# Mutating an antibody against an XRE family regulator

The target was an XRE family transcriptional regulator from Campylobacterales, possibly a single domain of the protein. Its site combined a helical patch rich in aromatic residues with a more polar stretch around a short loop.

Target sequence: MDTKAFKIKLIEAGLNNQEFAKLSGLNPKSITNWNQEGKFPPAWVEPFLDFYTKAKKYDNLIAAYPKLAQ

Starting antibody Fv: VH: QVQLQQSGPGLVKPSQTLSLTCAISGDSISFYFVFWNWIRQSPSRGLEWLGRILVAAGVFNDYALSVKSRITINPDTSKNQFSLQLNSVTPEDTAVYYCARMRMGGGMRIDIWGQGTLVTVSS VL: DIQMTQSPSSLSASVGDRVTITCRASQTIVGDLAWYQQKPGKAPKLLIYAADNLQSGVPSRFSGSGSGTDFTLTISSLQPEDFATYYCQQHYDGITFGQGTKVEIK

Modelled complex:
Amino acid sequence: MDTKAFKIKLIEAGLNNQEFAKLSGLNPKSITNWNQEGKFPPAWVEPFLDFYTKAKKYDNLIAAYPKLAQ
Amino acid sequence: QVQLQQSGPGLVKPSQTLSLTCAISGDSISFYFVFWNWIRQSPSRGLEWLGRILVAAGVFNDYALSVKSRITINPDTSKNQFSLQLNSVTPEDTAVYYCARMRMGGGMRIDIWGQGTLVTVSS
Amino acid sequence: DIQMTQSPSSLSASVGDRVTITCRASQTIVGDLAWYQQKPGKAPKLLIYAADNLQSGVPSRFSGSGSGTDFTLTISSLQPEDFATYYCQQHYDGITFGQGTKVEIK
Repeated sequence: MDTKAFKIKLIEAGLNNQEFAKLSGLNPKSITNWNQEGKFPPAWVEPFLDFYTKAKKYDNLIAAYPKLAQ
Repeated sequence: QVQLQQSGPGLVKPSQTLSLTCAISGDSISFYFVFWNWIRQSPSRGLEWLGRILVAAGVFNDYALSVKSRITINPDTSKNQFSLQLNSVTPEDTAVYYCARMRMGGGMRIDIWGQGTLVTVSS
Repeated sequence: DIQMTQSPSSLSASVGDRVTITCRASQTIVGDLAWYQQKPGKAPKLLIYAADNLQSGVPSRFSGSGSGTDFTLTISSLQPEDFATYYCQQHYDGITFGQGTKVEIK
């Protein structure tokens, strides 16, 4: 995943860099370094954000339509 | 209290498959804020990370290049366990094998280790 | 692979001594470093994570410092139970461990 795709997935997840750093346990500067030549987000970042985004959408759906949780 | 309990044979013949299981108690394998790892230790190579999985709606695997062609790590969500399979072993694969939990939130760290299993690869 | 080199490979010290162990990364790891203690026949035990955060239940005589490529573990007043081997570990790119530093009590 390139840095542009990472920024898009953060927006879709409703996260900024500092929030993502707290959730993932990464140093914020490590995330900033992904914008440098030859450095990309690690392979686990994309599936982590995809899982997080799906979990958030499920929670939002249940909050809007409580009958689905019954 | 979270505990990791390892099981599997301690003697494996060359060219066979090394298989170990790690049972998780006090935590769920299906929580995407943790990685589940296998790590080994030998006198010649020290501590060596082999791979990890991230388990949620799907499974993500991340394997060390040195073993990527021979390793498989699988979850068994119904038993709250994960396994290591290492194919085509040689005496160089003789080591103490550990399963381990790596937490993400609050700073990445390997905070829980299994008891260790000595696996000897010998004729 | 990011190589982690510890210094010294071994040391002997007396109870009460201040002990410093260093770990050097072959490239910057920012602060993505942990320290572990291992006693013979036991699994490693986490001491320090994110370079300088003390793990819960670890005595305050243990501390970590550093960023970039150079990191230190300090034991401010060595105790008899601190006889062990100490390992650093990075998670910036993959996961790699240092070769270990054996601490022997005189």

Numbering runs sequentially along each chain, without an antibody scheme, and antibody residues are marked heavy or light. All structures and outcomes came from computational prediction, and none was measured in an experiment.

Initially, the first two heavy-chain binding loops, CDR-H1 and CDR-H2, covered target W44, F48, F51 and Y52. CDR-H3 followed target L23 to L26, while the light chain met target N27, K29, S30 and N33.

## Mutant 1

Heavy F35I + G107L ranked far lower than the starting design, which remained the current lead. Heavy F35 had rested against target W44, and heavy G107 had grazed target G25. The mutant could not be placed reliably, so lost aromatic packing and a crowded loop were both possible causes.

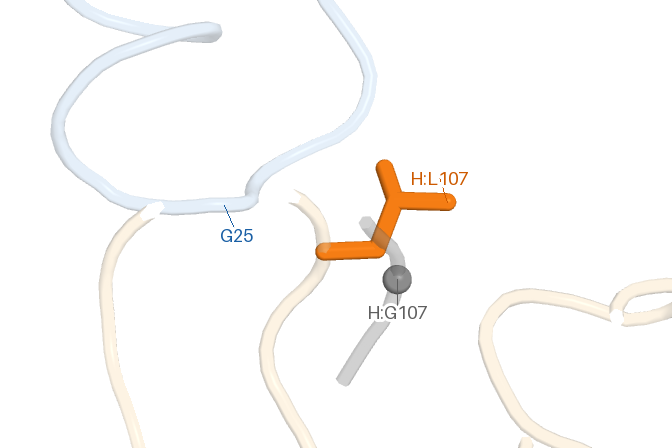
Heavy G107L is shown near target G25, with the old side chain gray, the new one orange and the target blue. The close-ups each come from a single predicted structure, whose polar contacts are dashed; the description keeps to bonds found in a majority of the models.

## Mutant 2

Heavy G107D alone also ranked far lower, with no dependable binding geometry. Glycine's marginal contact with target G25 hardly explained this, suggesting that the loop needed its small size or flexibility, or tolerated charge poorly.

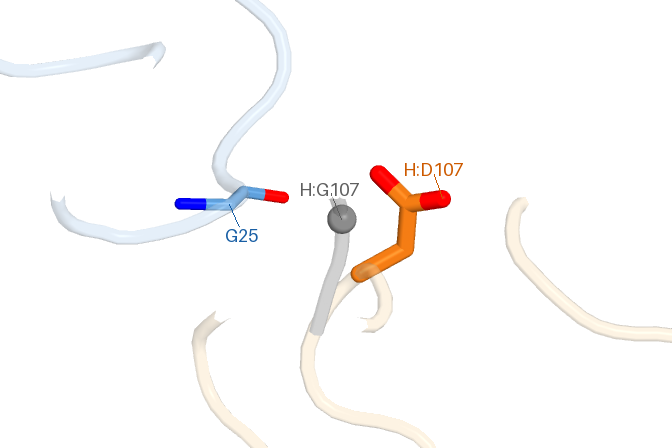
Heavy G107D is shown beside target G25.

## Mutant 3

Heavy G105R + light D32M was predicted to bind far worse. The glycine had made a backbone hydrogen bond with target L23, and the aspartate had bonded to target S30. Methionine probably could not replace that polar contact, but the uncertain model left arginine equally suspect.

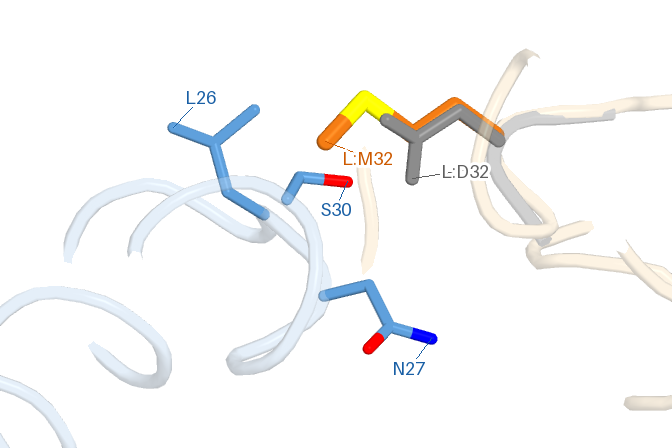
Light D32M is overlaid on the earlier pose near target L26, N27 and S30.

## Mutant 4

Heavy A56L + M104V fell far below the current lead. The alanine had touched target F51, while the methionine had reached target S24 and F48 and bonded through its backbone to target G25. No clear pose emerged; leucine may have been too large, or valine too short.

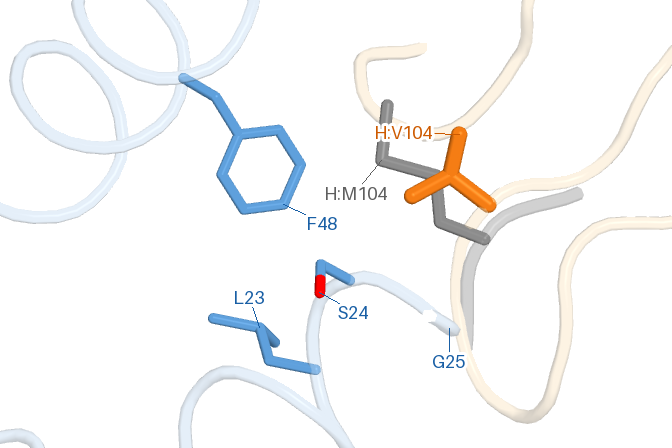
Heavy M104V appears with target L23, S24, G25 and F48.

## Mutant 5

Heavy M104L + G107A ranked far lower, leaving the new contacts unresolved. Although both mutations were conservative, branched leucine may have fitted poorly against target S24 and F48, or alanine may have strained the loop near target G25.

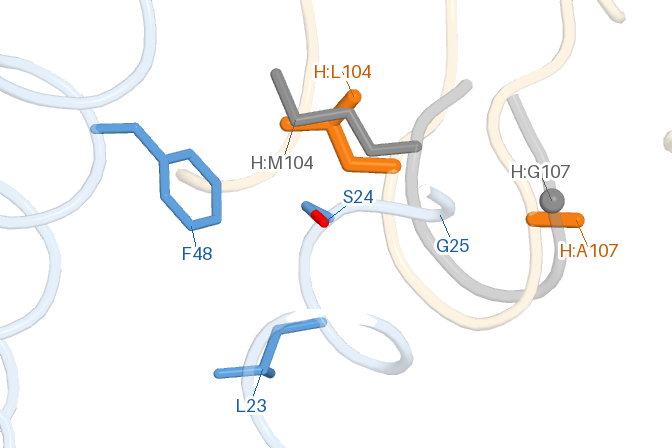
Heavy M104L + G107A is drawn with target L23, S24, G25 and F48.

## Mutant 6

Predicted binding was far worse for heavy Y32D + light V30I. The tyrosine had covered target F48, F51, Y52 and A55, and the valine had met target N27 and K29. A charge on that hydrophobic patch was plausibly costly, though the mutations were not separated and the complex was uncertain.

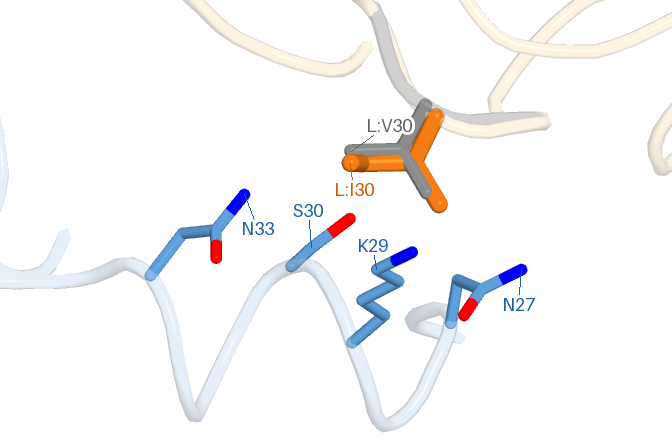
Light V30I is shown with target N27, K29, S30 and N33.

## Mutant 7

Heavy F33Y + R52K ranked far lower and gave no trustworthy arrangement. Heavy F33 had nestled among target L23, F48 and Y52, whereas heavy R52 had only brushed target W44. Burying a hydroxyl could have hurt, but an effect of the lysine could not be excluded.

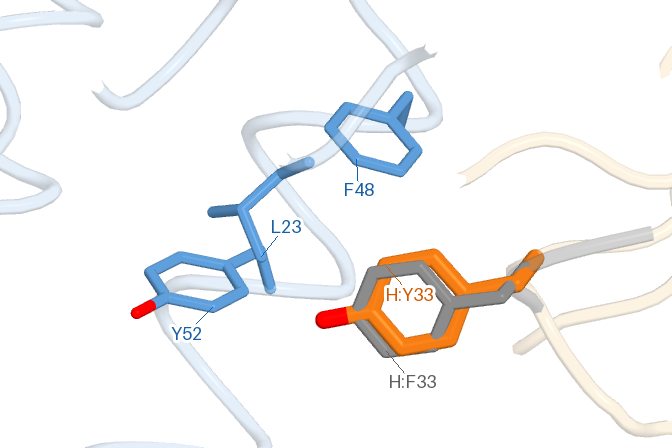
Heavy F33Y appears among target L23, F48 and Y52.

## Mutant 8

Light Y92W was predicted to bind far worse, with no settled pose. Tyrosine had contacted target S30 and hydrogen-bonded to target N33. Tryptophan, which is bulkier and lacks the hydroxyl, probably fitted this polar edge poorly.

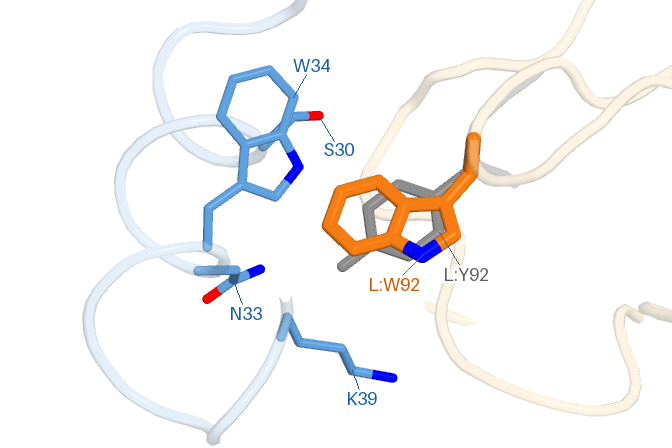
Light Y92W is drawn near target S30, N33, W34 and K39.

## Mutant 9

Heavy L54D + G106D ranked lower. The leucine had lain against target F48 and F51, and the glycine had skimmed target K22 and G25. The new contacts were unclear, but either charge beside aromatic rings or a less flexible loop could have been responsible.

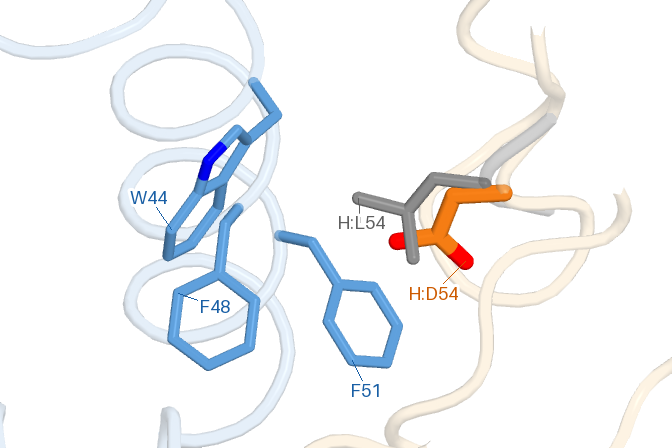
Heavy L54D is shown with target W44, F48 and F51.

## Mutant 10

With heavy F35M + G106V, the ranking dropped steeply and the antibody's placement became unreliable. Methionine removed the ring that had met target W44, while valine added bulk near target K22 and G25. Either might have disturbed the fit.

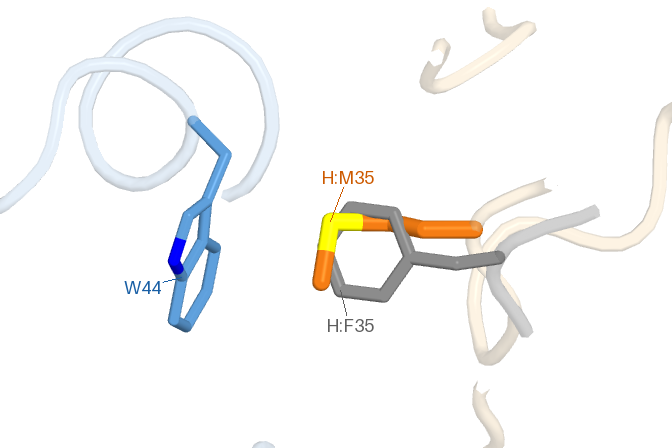
Heavy F35M appears beside target W44.

## Mutant 11

Light V30N ranked higher and became the current lead. Asparagine kept valine's contacts with target N27 and K29 and added a hydrogen bond to target S30. Elsewhere, light D32 gained a bond to the backbone of target N27, and heavy Y32 lost contact with target F48. A small amide apparently suited this polar stretch better than a hydrocarbon.

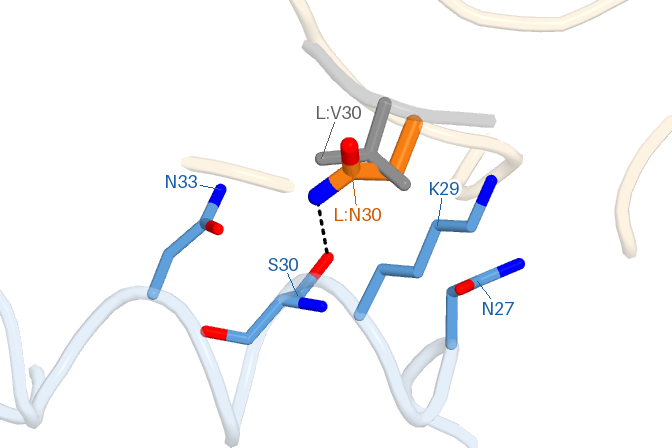
Light V30N is drawn with target N27, K29, S30 and N33.

## Mutant 12

Heavy F60V ranked about level with the current lead and was not kept. Valine retained target W44 and P47 and exchanged target A43 for F51. Heavy D62 and M104 gained contact with target W44, while heavy Y32 lost target A55, heavy L54 lost target F51, and heavy G106 lost a backbone bond to target K22. Gains and losses seemed to cancel.

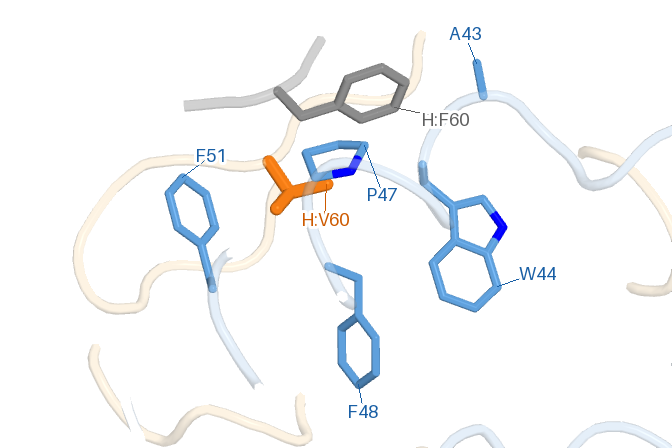
Heavy F60V is shown with target A43, W44, P47, F48 and F51.

## Mutant 13

Heavy A57S + M108Q was predicted to bind better, and both mutations joined light V30N in the current lead. Serine touched target K54, as alanine had. Glutamine gave up methionine's packing against target S24, L26 and W44, kept its contact and backbone bond with target G25, and added a hydrogen bond to the backbone of target S24.

Meanwhile, heavy M104 picked up target W44 and light H91 picked up target L26. Neighbours may thus have compensated for the lost packing, although serine's share of the gain remained unknown.

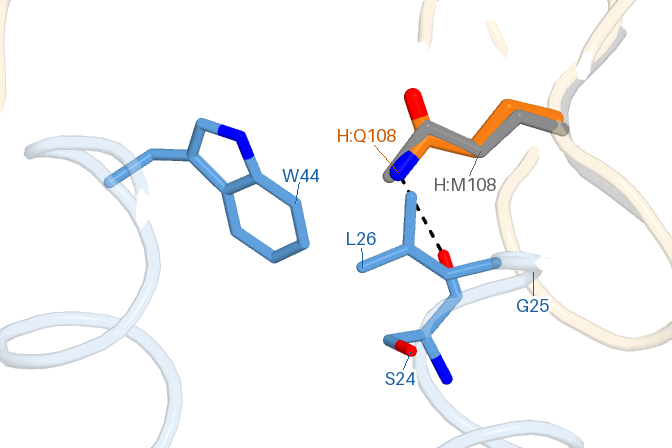
Heavy M108Q appears with target S24, G25, L26 and W44.

## Mutant 14

Heavy M104K + light H91W ranked far lower and yielded no credible complex. The methionine had lain against target S24, W44 and F48, and the histidine against target L26. Lysine may have buried a charge among the rings, or tryptophan may have crowded the target loop.

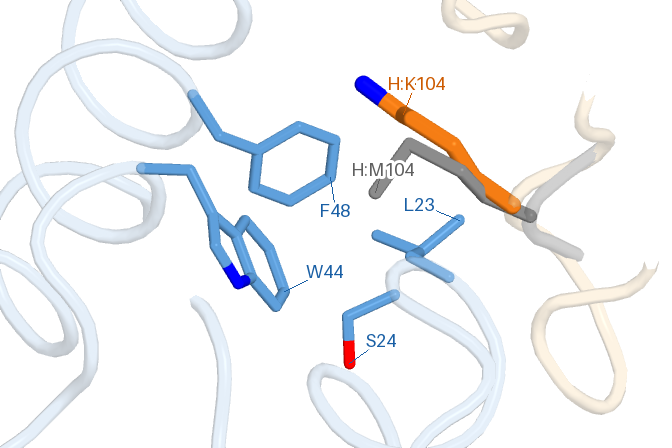
Heavy M104K is overlaid on the earlier pose near target L23, S24, W44 and F48.

## Mutant 15

Heavy F60P was predicted to bind far worse. Proline kept only target A43, leaving target W44 and P47 to heavy V59. Heavy L54, heavy S57 and light D32 lost target F51, K54 and L26, respectively. Since valine had been tolerated here, proline's backbone constraint seemed a likelier cause than the missing aromatic ring.

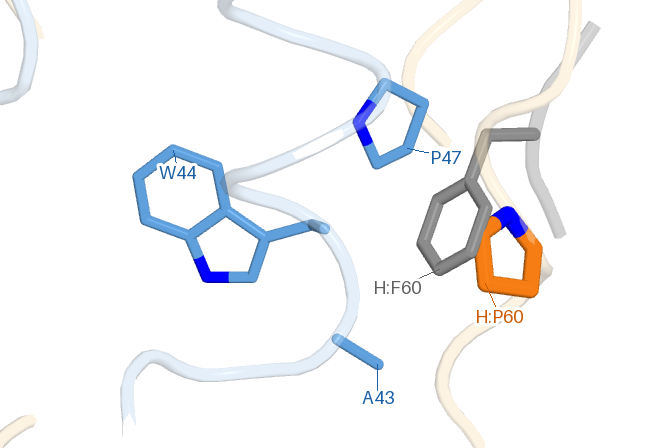
Heavy F60P is drawn beside target A43, W44 and P47.

## Mutant 16

Heavy R52Y + L54V ranked lower. Where arginine had only brushed target W44, tyrosine pressed against it and bonded to its backbone. Valine kept target F51 but traded target F48 for P47.

The antibody also shifted, bringing heavy F33 and F35 onto target F51 while heavy Y32, F33 and S57 lost target Y52, L23 and K54, respectively. The local gains apparently did not repay this wider disruption.

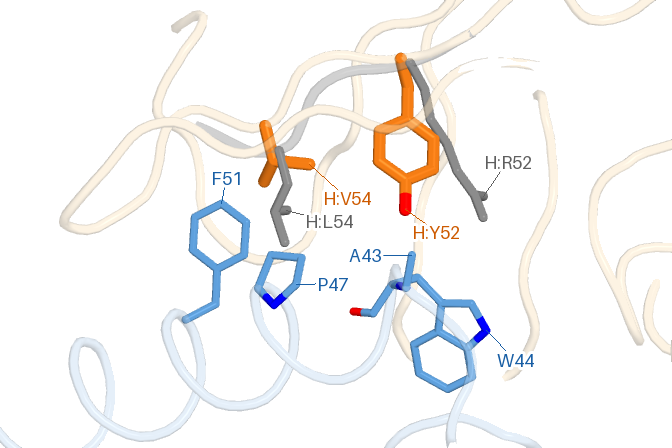
Heavy R52Y + L54V is shown near target A43, W44, P47 and F51, with the old antibody overlaid on the new pose.

## Mutant 17

Heavy Y32I + G105I ranked higher and was carried into the current lead. The tyrosine had by then touched target Y52 and A55; its replacement reached target F48, F51 and Y52. Heavy I105 settled against target L23, where glycine had only skimmed target K22 and L23. Both isoleucines plausibly improved hydrophobic packing, but neither was tested alone.

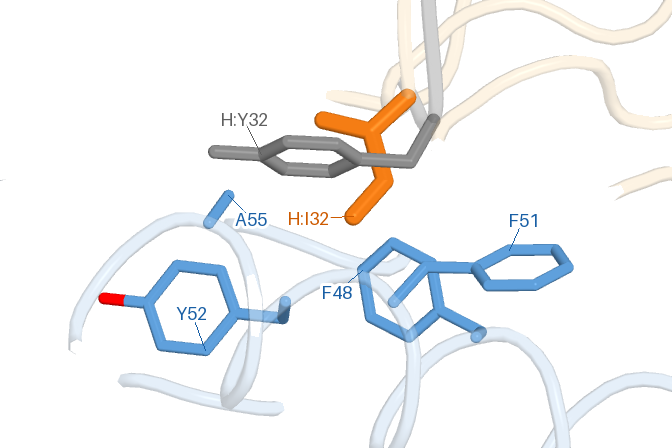
Heavy Y32I appears with target F48, F51, Y52 and A55.

## Mutant 18

Heavy F35I ranked far lower and was discarded. Phenylalanine had rested against target W44, and the mutant had no reliable pose. Isolated here, this mutation suggested that hydrophobicity could not substitute for a flat ring, consistent with mutants 1 and 10.

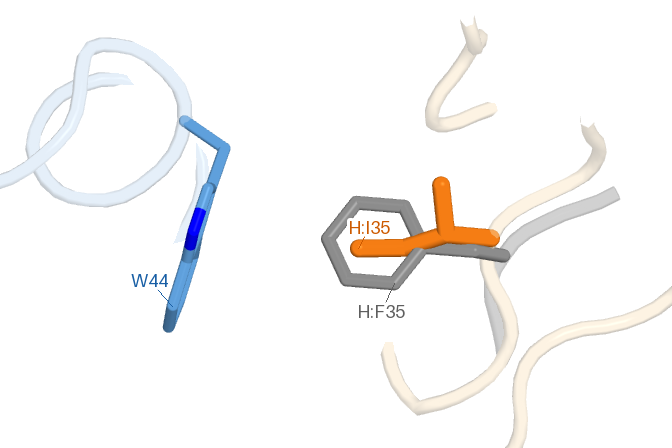
Heavy F35I is shown beside target W44.

## The final design

Mutant 17 was the best overall, carrying heavy Y32I + A57S + G105I + M108Q and light V30N. It ranked far higher than the start, and its interface was predicted with confidence.

Final sequence: VH: QVQLQQSGPGLVKPSQTLSLTCAISGDSISFIFVFWNWIRQSPSRGLEWLGRILVASGVFNDYALSVKSRITINPDTSKNQFSLQLNSVTPEDTAVYYCARMRMIGGQRIDIWGQGTLVTVSS VL: DIQMTQSPSSLSASVGDRVTITCRASQTINGDLAWYQQKPGKAPKLLIYAADNLQSGVPSRFSGSGSGTDFTLTISSLQPEDFATYYCQQHYDGITFGQGTKVEIK

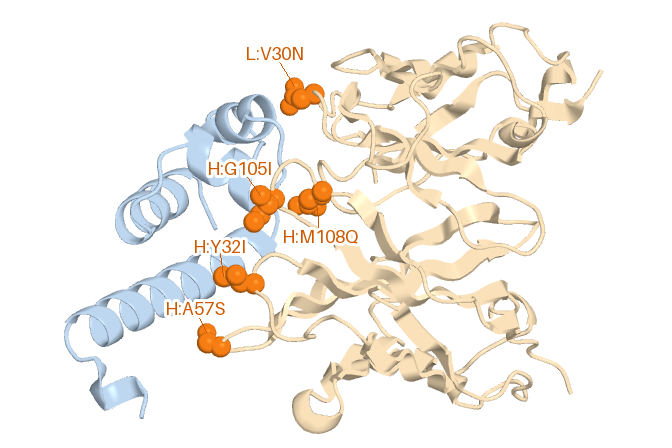
The final complex is shown with the target pale blue, the antibody pale orange and the side chains that differ from the start as orange spheres.

## What this target wants from a binder

The predictions favored hydrophobic cover over target L23, W44, F48, F51 and Y52. Heavy I32, F33, F35, L54, M104 and I105 supplied it, with the clearest case for an aromatic ring at heavy position 35. Heavy position 60 accepted phenylalanine or valine, but not proline.

Along target S24 to S30, they favored hydrogen-bonding side chains: heavy Q108 and light N30 and D32. They also preferred glycine at heavy position 107 and tyrosine over tryptophan at light position 92.

Mutants that put charge on the aromatic patch or replaced heavy M104 or G106 all ranked lower. Those changes looked best avoided, although each came with a second mutation that may have shared the blame.